A helical phenylalanine, contacted by several residues of the starting binder, is the landmark of this site on holo-[acyl-carrier-protein] synthase from Myxococcia. The binder is a 117-residue nanobody, numbered sequentially rather than by an antibody scheme. All structures and binding outcomes here come from computed predictions, not measurements.

Target sequence: MRGIGTDIVDVRRLSRSMRRQASFVEMVFSENERRFCDAQPRPDRHYAARFAAKEAFLKALGMGVFGGVALREIEVVREPGGASLLRLGPTAAAALRQAGGDHPLLSLSHQREMALAFVVVP

Starting nanobody: QVQLQESGGGLVQPGGSLRLSCAASGSISSYSQVGWYRQAPGKQREPVAISYFPSRPGYAEPVKGRFTISRDNAQNKVYLQMNSLKPEDTAVYYCWLLNLADFSLSWGQGTQVTVSS

Folding the sequences together gives this model.
Amino acid sequence: MRGIGTDIVDVRRLSRSMRRQASFVEMVFSENERRFCDAQPRPDRHYAARFAAKEAFLKALGMGVFGGVALREIEVVREPGGASLLRLGPTAAAALRQAGGDHPLLSLSHQREMALAFVVVP
Amino acid sequence: QVQLQESGGGLVQPGGSLRLSCAASGSISSYSQVGWYRQAPGKQREPVAISYFPSRPGYAEPVKGRFTISRDNAQNKVYLQMNSLKPEDTAVYYCWLLNLADFSLSWGQGTQVTVSS
Repeated sequence: MRGIGTDIVDVRRLSRSMRRQASFVEMVFSENERRFCDAQPRPDRHYAARFAAKEAFLKALGMGVFGGVALREIEVVREPGGASLLRLGPTAAAALRQAGGDHPLLSLSHQREMALAFVVVP
Repeated sequence: QVQLQESGGGLVQPGGSLRLSCAASGSISSYSQVGWYRQAPGKQREPVAISYFPSRPGYAEPVKGRFTISRDNAQNKVYLQMNSLKPEDTAVYYCWLLNLADFSLSWGQGTQVTVSS
């Protein structure tokens, strides 16, 4: 096991920042993530969960093995069966390999106005 | 909201060097990611370098080994040292700061770098 990371995001604070700056959304979230989140009854909860997942992934790679990775490369994808997983762009995948890790595991949860993500890098 | 201003761009020959500077109007928090993006004519903005203390900096593959990001939190500045410049590095370079505690994002106005023989 190469690392573990968790993050909790305040949905309302994230939503406020997203409304203020369109560039924030484009910098942090992939087009696929934006399409998925915008299609949901409460888009902001899904955006917050994805932000938490990106932060949790970076934390799981640790402070000593952390490479510069654009947040939008750490993509949360919904499988047909409803599970969520991480899909990594080239820079994020290279950082994972340099850390000696393999396919990261993701778990998402939320309650009220808080979103939580938990990432394990085996 | 922190305001950012880049400087140090210009015209340089291939193989040359430039040092970009980014001055922040306020304190750079330990919860902040800072970095550089660039935008070449007709292309989308792309990442160049990112710093997130205390982690090692990250670099895009085309610039790895040639560019170095550094930060001086005491003076609220971020730097990008660019060596062995190529015509492909020609772009407007933008400094950015993302505060992960409050999700605020600031962009600089950009500085032009032109690499031409």

That phenylalanine, target F24, meets binder L98, F103 and L105 in CDR3, the third binding loop. CDR2 lies along a glycine-rich target loop, and the binder's framework residues Y37 and W107 rest against target M27.

## Variant 1: N99D and L100F

The predicted outcome of N99D with L100F is a large improvement in target engagement. Binder position 99 in CDR3 makes no steady contact before or after. Next to it, L100 only grazes target F51 and E55, whereas F100 packs against both and reaches target L58 and L71. The larger ring probably fills a mostly hydrophobic space, although neither substitution is tested alone. Both are carried forward.

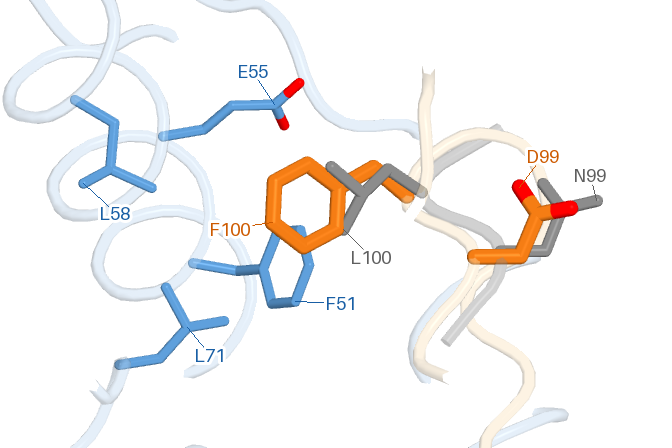
L100F and N99D are shown with old side chains in gray, new ones in orange and target F51, E55, L58 and L71 in blue. Dashes in these pictures mark polar contacts in a single prediction; the text goes by what most predictions agree on, which may be fewer bonds.

## Variant 2: S55A and L105F

The binder with S55A and L105F is predicted to fall far short of the best design so far. Binder S55 in CDR2 hydrogen-bonds to the backbone of target M63 and G67, and binder L105 lies against target S23, F24 and M27. The variant cannot be placed reliably, so the missing hydroxyl and the added bulk are only possible causes. Neither substitution is kept.

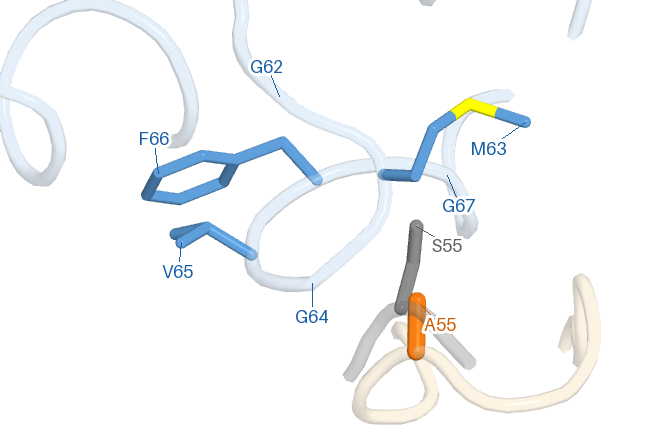
S55A is overlaid on the earlier design's pose, beside target G62 through G67.

## Variant 3: I50Q and S55Y

With I50Q and S55Y in CDR2, the nanobody ends up a much weaker predicted binder. Glutamine brings polarity where binder I50 packs against target G68 and A70, and tyrosine may be too large to reproduce the backbone hydrogen bonds of binder S55. No dependable pose emerges to check either idea, and the pair is dropped.

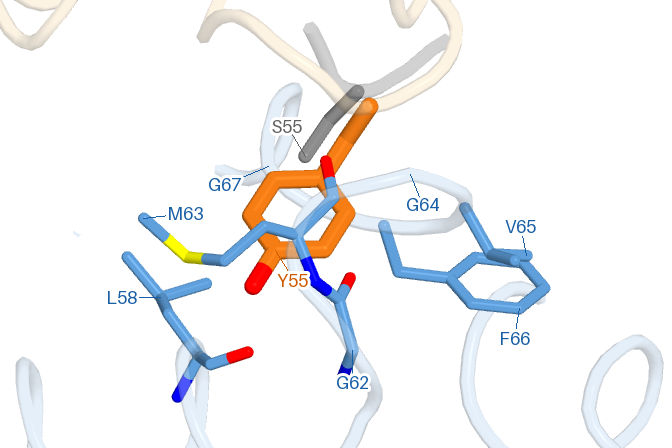
S55Y is overlaid on the earlier design's pose, with target L58 and G62 through G67.

## Variant 4: Y52Q and P57G

The modelled grip of the Y52Q and P57G variant neither tightens nor loosens appreciably. In CDR2, Y52 packs against target M63 and G67, while Q52 only brushes target L58 and G68. Binder position 57 stays marginal. Binder P54 loses its packing on target M63, but binder Q33 gains packing on target L71, which may compensate. The pair is not adopted.

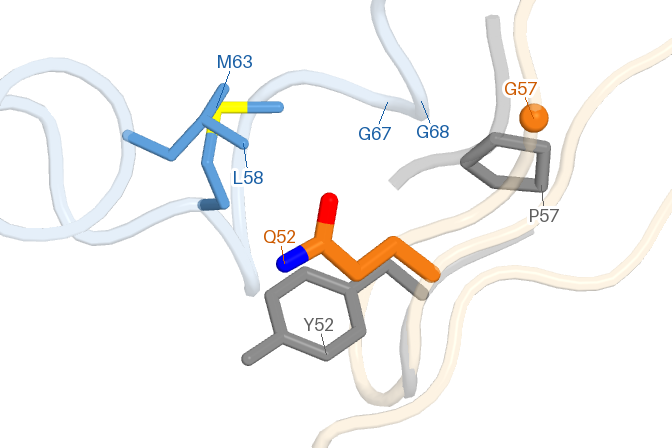
Y52Q and P57G are shown with target L58, M63, G67 and G68.

## Variant 5: Y52W

The computed binding outlook for Y52W is strongly negative. Tyrosine's packing on target M63 and G67 gives way to an uncertain binding mode. Since the smaller glutamine is tolerated alongside P57G, tryptophan's double ring may be too bulky beside this target loop. Binder Y52 stays.

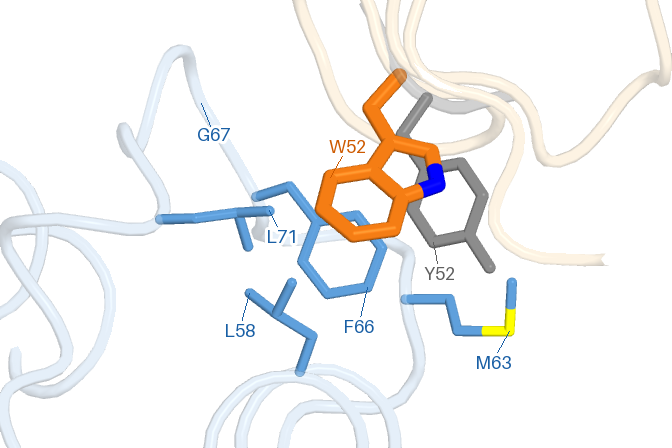
Y52W is shown with target L58, M63, F66, G67 and L71.

## Variant 6: Y52R and L105E

The predicted result of Y52R with L105E is a large loss of engagement. Both put charge into packing positions, one against target M63 and the other against target F24 and M27. Burying charge among nonpolar groups is generally costly, but without a reliable pose this remains an inference. Both are discarded.

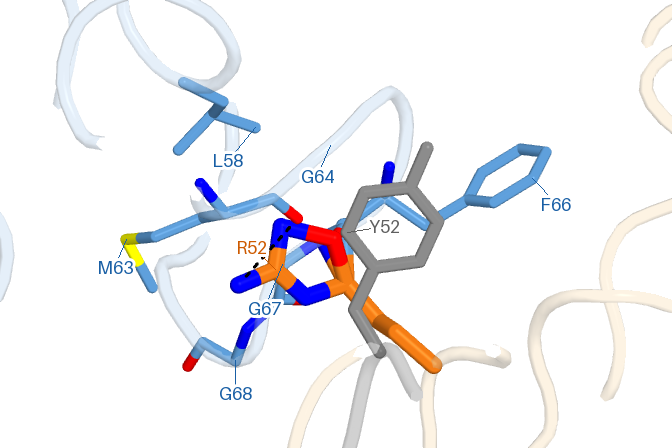
Y52R is shown with target L58, M63, G64 and F66 through G68.

## Variant 7: R56W and L98W

The binder with R56W and L98W is expected to underperform the best design so far by a wide margin. Binder R56 in CDR2 only skims the glycine-rich loop, while binder L98 packs against target F24 and L71, where tryptophan could be crowded. The new contacts are unresolved, and neither change is retained.

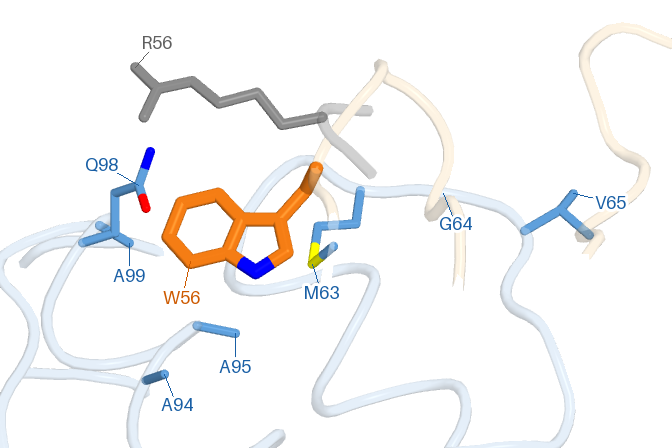
R56W is shown with target M63, G64, V65, A94, A95, Q98 and A99.

## Variant 8: R56I and A101P

Swapping in R56I and A101P leaves a far weaker binder in the prediction. In CDR3, the backbone of A101 hydrogen-bonds to target R13. Proline restricts backbone shape and might disturb that bond, though R56I could also contribute. The complex has no trustworthy arrangement, and the pair is set aside.

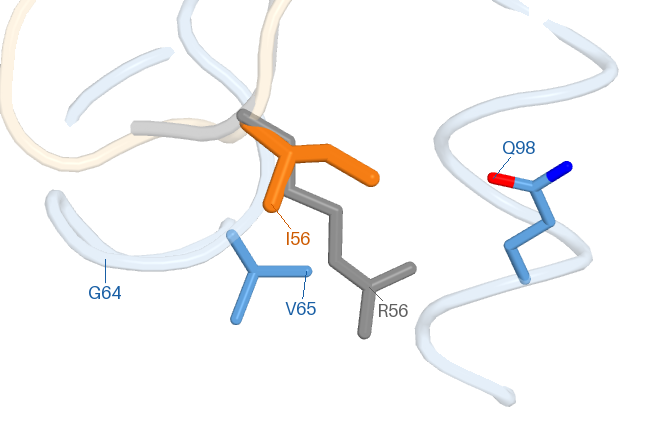
R56I is overlaid on the earlier design's pose, near target G64, V65 and Q98.

## Variant 9: I50H and F103Y

The predicted grip of the I50H and F103Y variant loosens sharply. Binder F103 sits among target V9, R13, L14, F24 and F51, a largely nonpolar pocket that may not accommodate an added hydroxyl. Histidine likewise adds polarity where binder I50 meets target G68 and A70. The variant's placement is uncertain, and both changes are dropped.

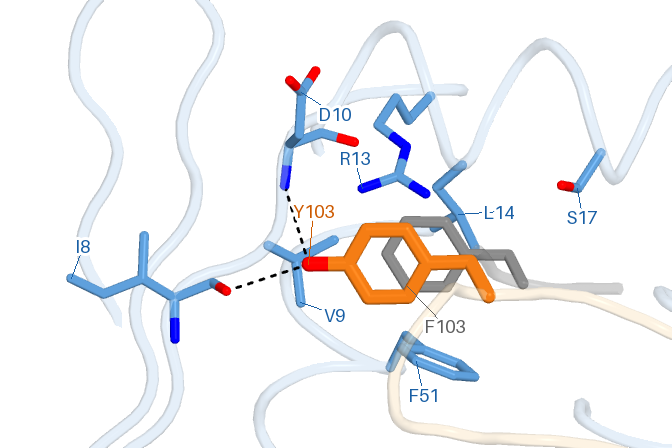
F103Y is shown with target I8, V9, D10, R13, L14, S17 and F51.

## Variant 10: F100G and F103T

For F100G with F103T, the modelled binding outlook is very unfavorable. Both original rings pack against target F51 and its surroundings. Glycine and threonine remove much of that hydrophobic surface, which plausibly explains why no convincing pose is found. Neither is carried forward.

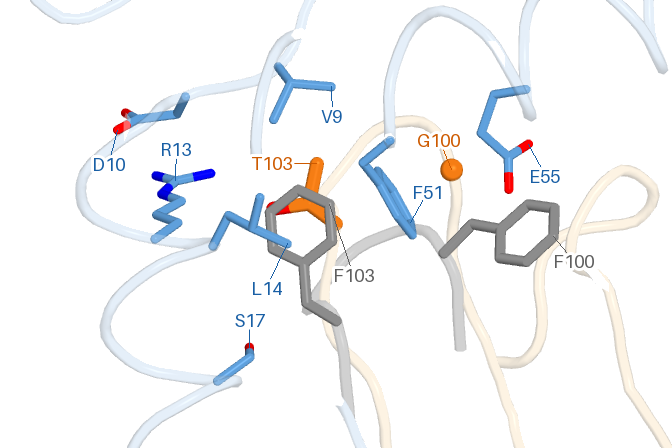
F103T and F100G are shown with target V9, R13, L14, S17, F51 and E55.

## Variant 11: F103I

The predicted effect of F103I on engagement is an improvement. Isoleucine gives up target V9 but keeps the packing on target R13, L14, F24 and F51 and the backbone hydrogen bond to target S17. Binder Q33 and L98 gain packing on target L71 and F51, respectively, while hydrogen bonds from binder S55 to target G67 and binder D102 to target S17 disappear. A smaller side chain that remains fully nonpolar may let its neighbors settle closer. F103I is kept.

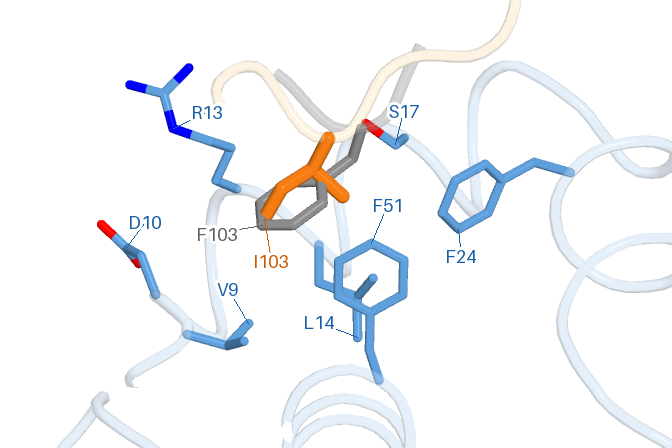
F103I is shown with target V9, R13, L14, S17, F24 and F51.

## Variant 12: Y31N and Q33M

The binder with Y31N and Q33M is predicted to outbind the best design so far. In CDR1, position 31 has no steady contact in either form. Binder M33 gives up glutamine's hydrogen bond to the backbone of target V69, but packs on target L58 as well as L71. Binder I50 shifts from target G68 and A70 to F66 and V69, framework P47 gains target V69, and binder S55 stops packing on target G67. Methionine plausibly suits the two leucines, although its effect is not isolated. Both substitutions are carried forward.

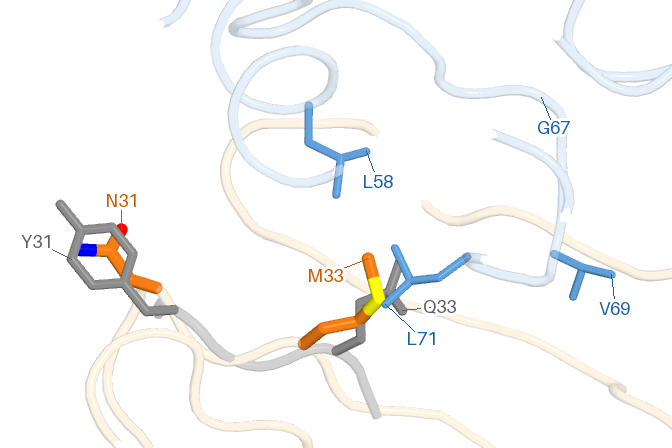
Q33M and Y31N are shown with target L58, G67, V69 and L71.

## Variant 13: S104L and L105T

With S104L and L105T in CDR3, the nanobody becomes a much weaker predicted binder. Binder S104 hardly reaches target S17, whereas binder L105 covers target F24 and M27. Threonine may be too short and polar for that patch, though no reliable pose supports this. The pair is dropped.

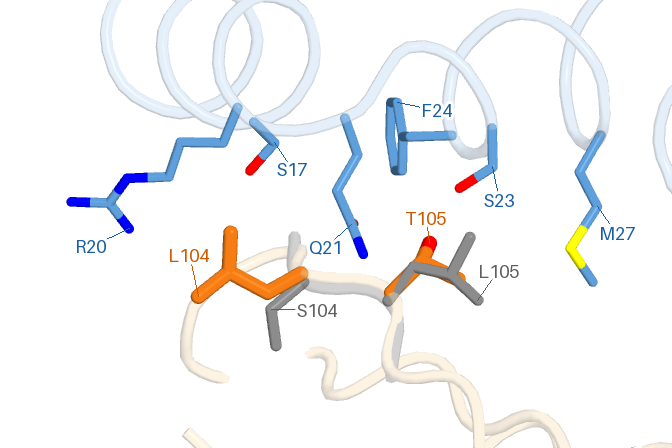
L105T and S104L are overlaid on the earlier design's pose, with target S17, R20, Q21, S23, F24 and M27.

## Variant 14: Y59T and L105R

The computed grip of the Y59T and L105R variant loosens greatly. Binder Y59 in CDR2 makes only glancing contact with target G68 and V69, so the likelier cause is a charged arginine replacing leucine against target F24 and M27. The new geometry is undetermined, and neither change is kept.

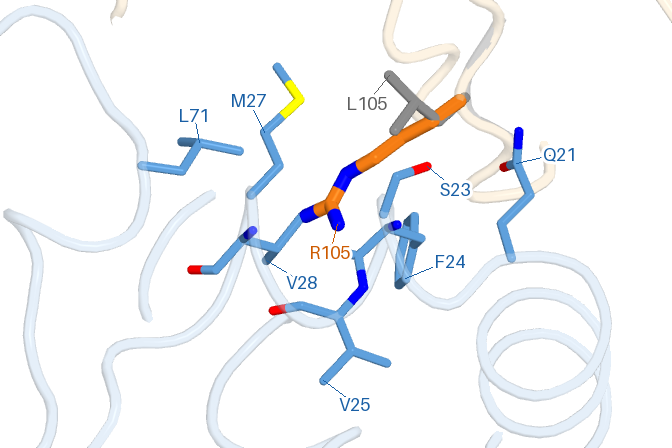
L105R is overlaid on the earlier design's pose, with target Q21, S23, F24, M27 and L71.

## Variant 15: P54W and L98W

The predicted binding outlook for P54W with L98W is strongly negative. Binder P54 in CDR2 fits against target G62 and M63, and binder L98 now lies against target F24 and F51. Either tryptophan could overfill its space. As with the earlier L98W pairing, the variant lacks a dependable pose and is discarded.

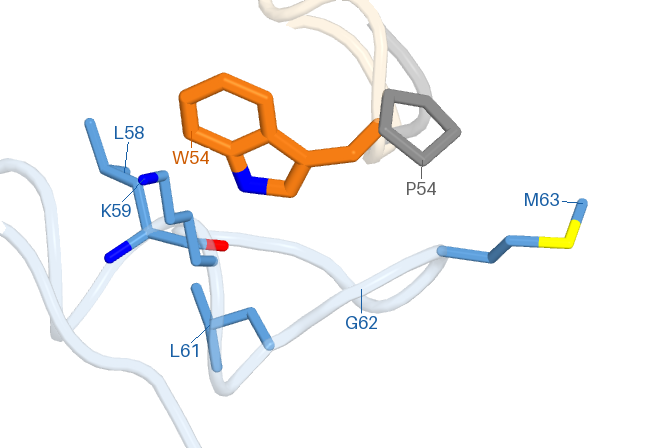
P54W is overlaid on the earlier design's pose, with target L58, K59 and L61 through M63.

## Variant 16: Y52S and D102S

The modelled outcome of Y52S with D102S is a large loss of engagement. Binder Y52 now packs on target L58, whereas S52 merely grazes target M63. In CDR3, the salt bridge from D102 to target R13 dwindles to a light touch. Binder M33, Y37 and P47 also lose their packing on target L58, M27 and V69, respectively, suggesting a wider disturbance. Neither substitution is retained.

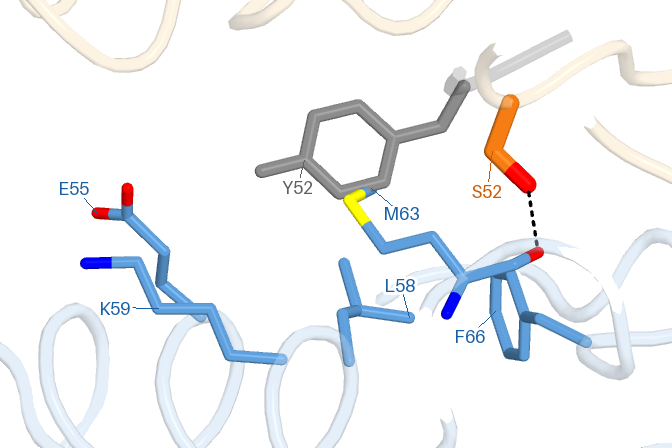
Y52S is shown with target E55, L58, K59, M63 and F66.

## Final design

The best design overall is variant 12, which carries Y31N, Q33M, N99D, L100F and F103I. It has a confidently modelled interface and is predicted to bind far better than the starting nanobody.

Final sequence: QVQLQESGGGLVQPGGSLRLSCAASGSISSNSMVGWYRQAPGKQREPVAISYFPSRPGYAEPVKGRFTISRDNAQNKVYLQMNSLKPEDTAVYYCWLLDFADISLSWGQGTQVTVSS

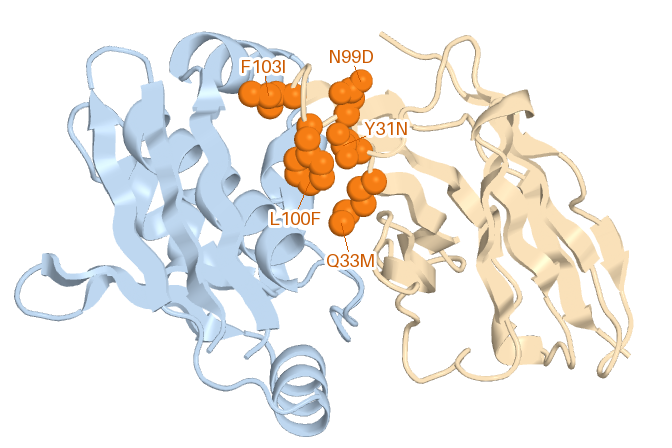
The final complex is shown with the target in pale blue, the binder in pale orange and side chains that differ from the start as orange spheres.

## What the target favors

The predictions favor closely fitted hydrophobic side chains over target F24, M27, F51, L58 and L71. On the binder, that means phenylalanine at 100, isoleucine at 103, leucines at 98 and 105, and methionine at 33, with Y37, W96 and W107 surrounding target M27. Among the gains, only F103I is tested alone.

Polar contacts border this core. Binder S55 and R56 hydrogen-bond to the backbone of the glycine-rich loop, binder D102 pairs with target R13, and the CDR3 backbone bonds to target R13, S17 and Q21. Binder position 52 suits tyrosine, and accepts glutamine in one earlier pairing, but disfavors tryptophan.

Paired substitutions give less certain guidance. They suggest avoiding tryptophan at binder positions 54 and 98, proline at 101, polar replacements at 50 and 103, and charged, polar or aromatic ones at 105, as well as removal of the S55 hydroxyl, the F100 ring or the D102 charge.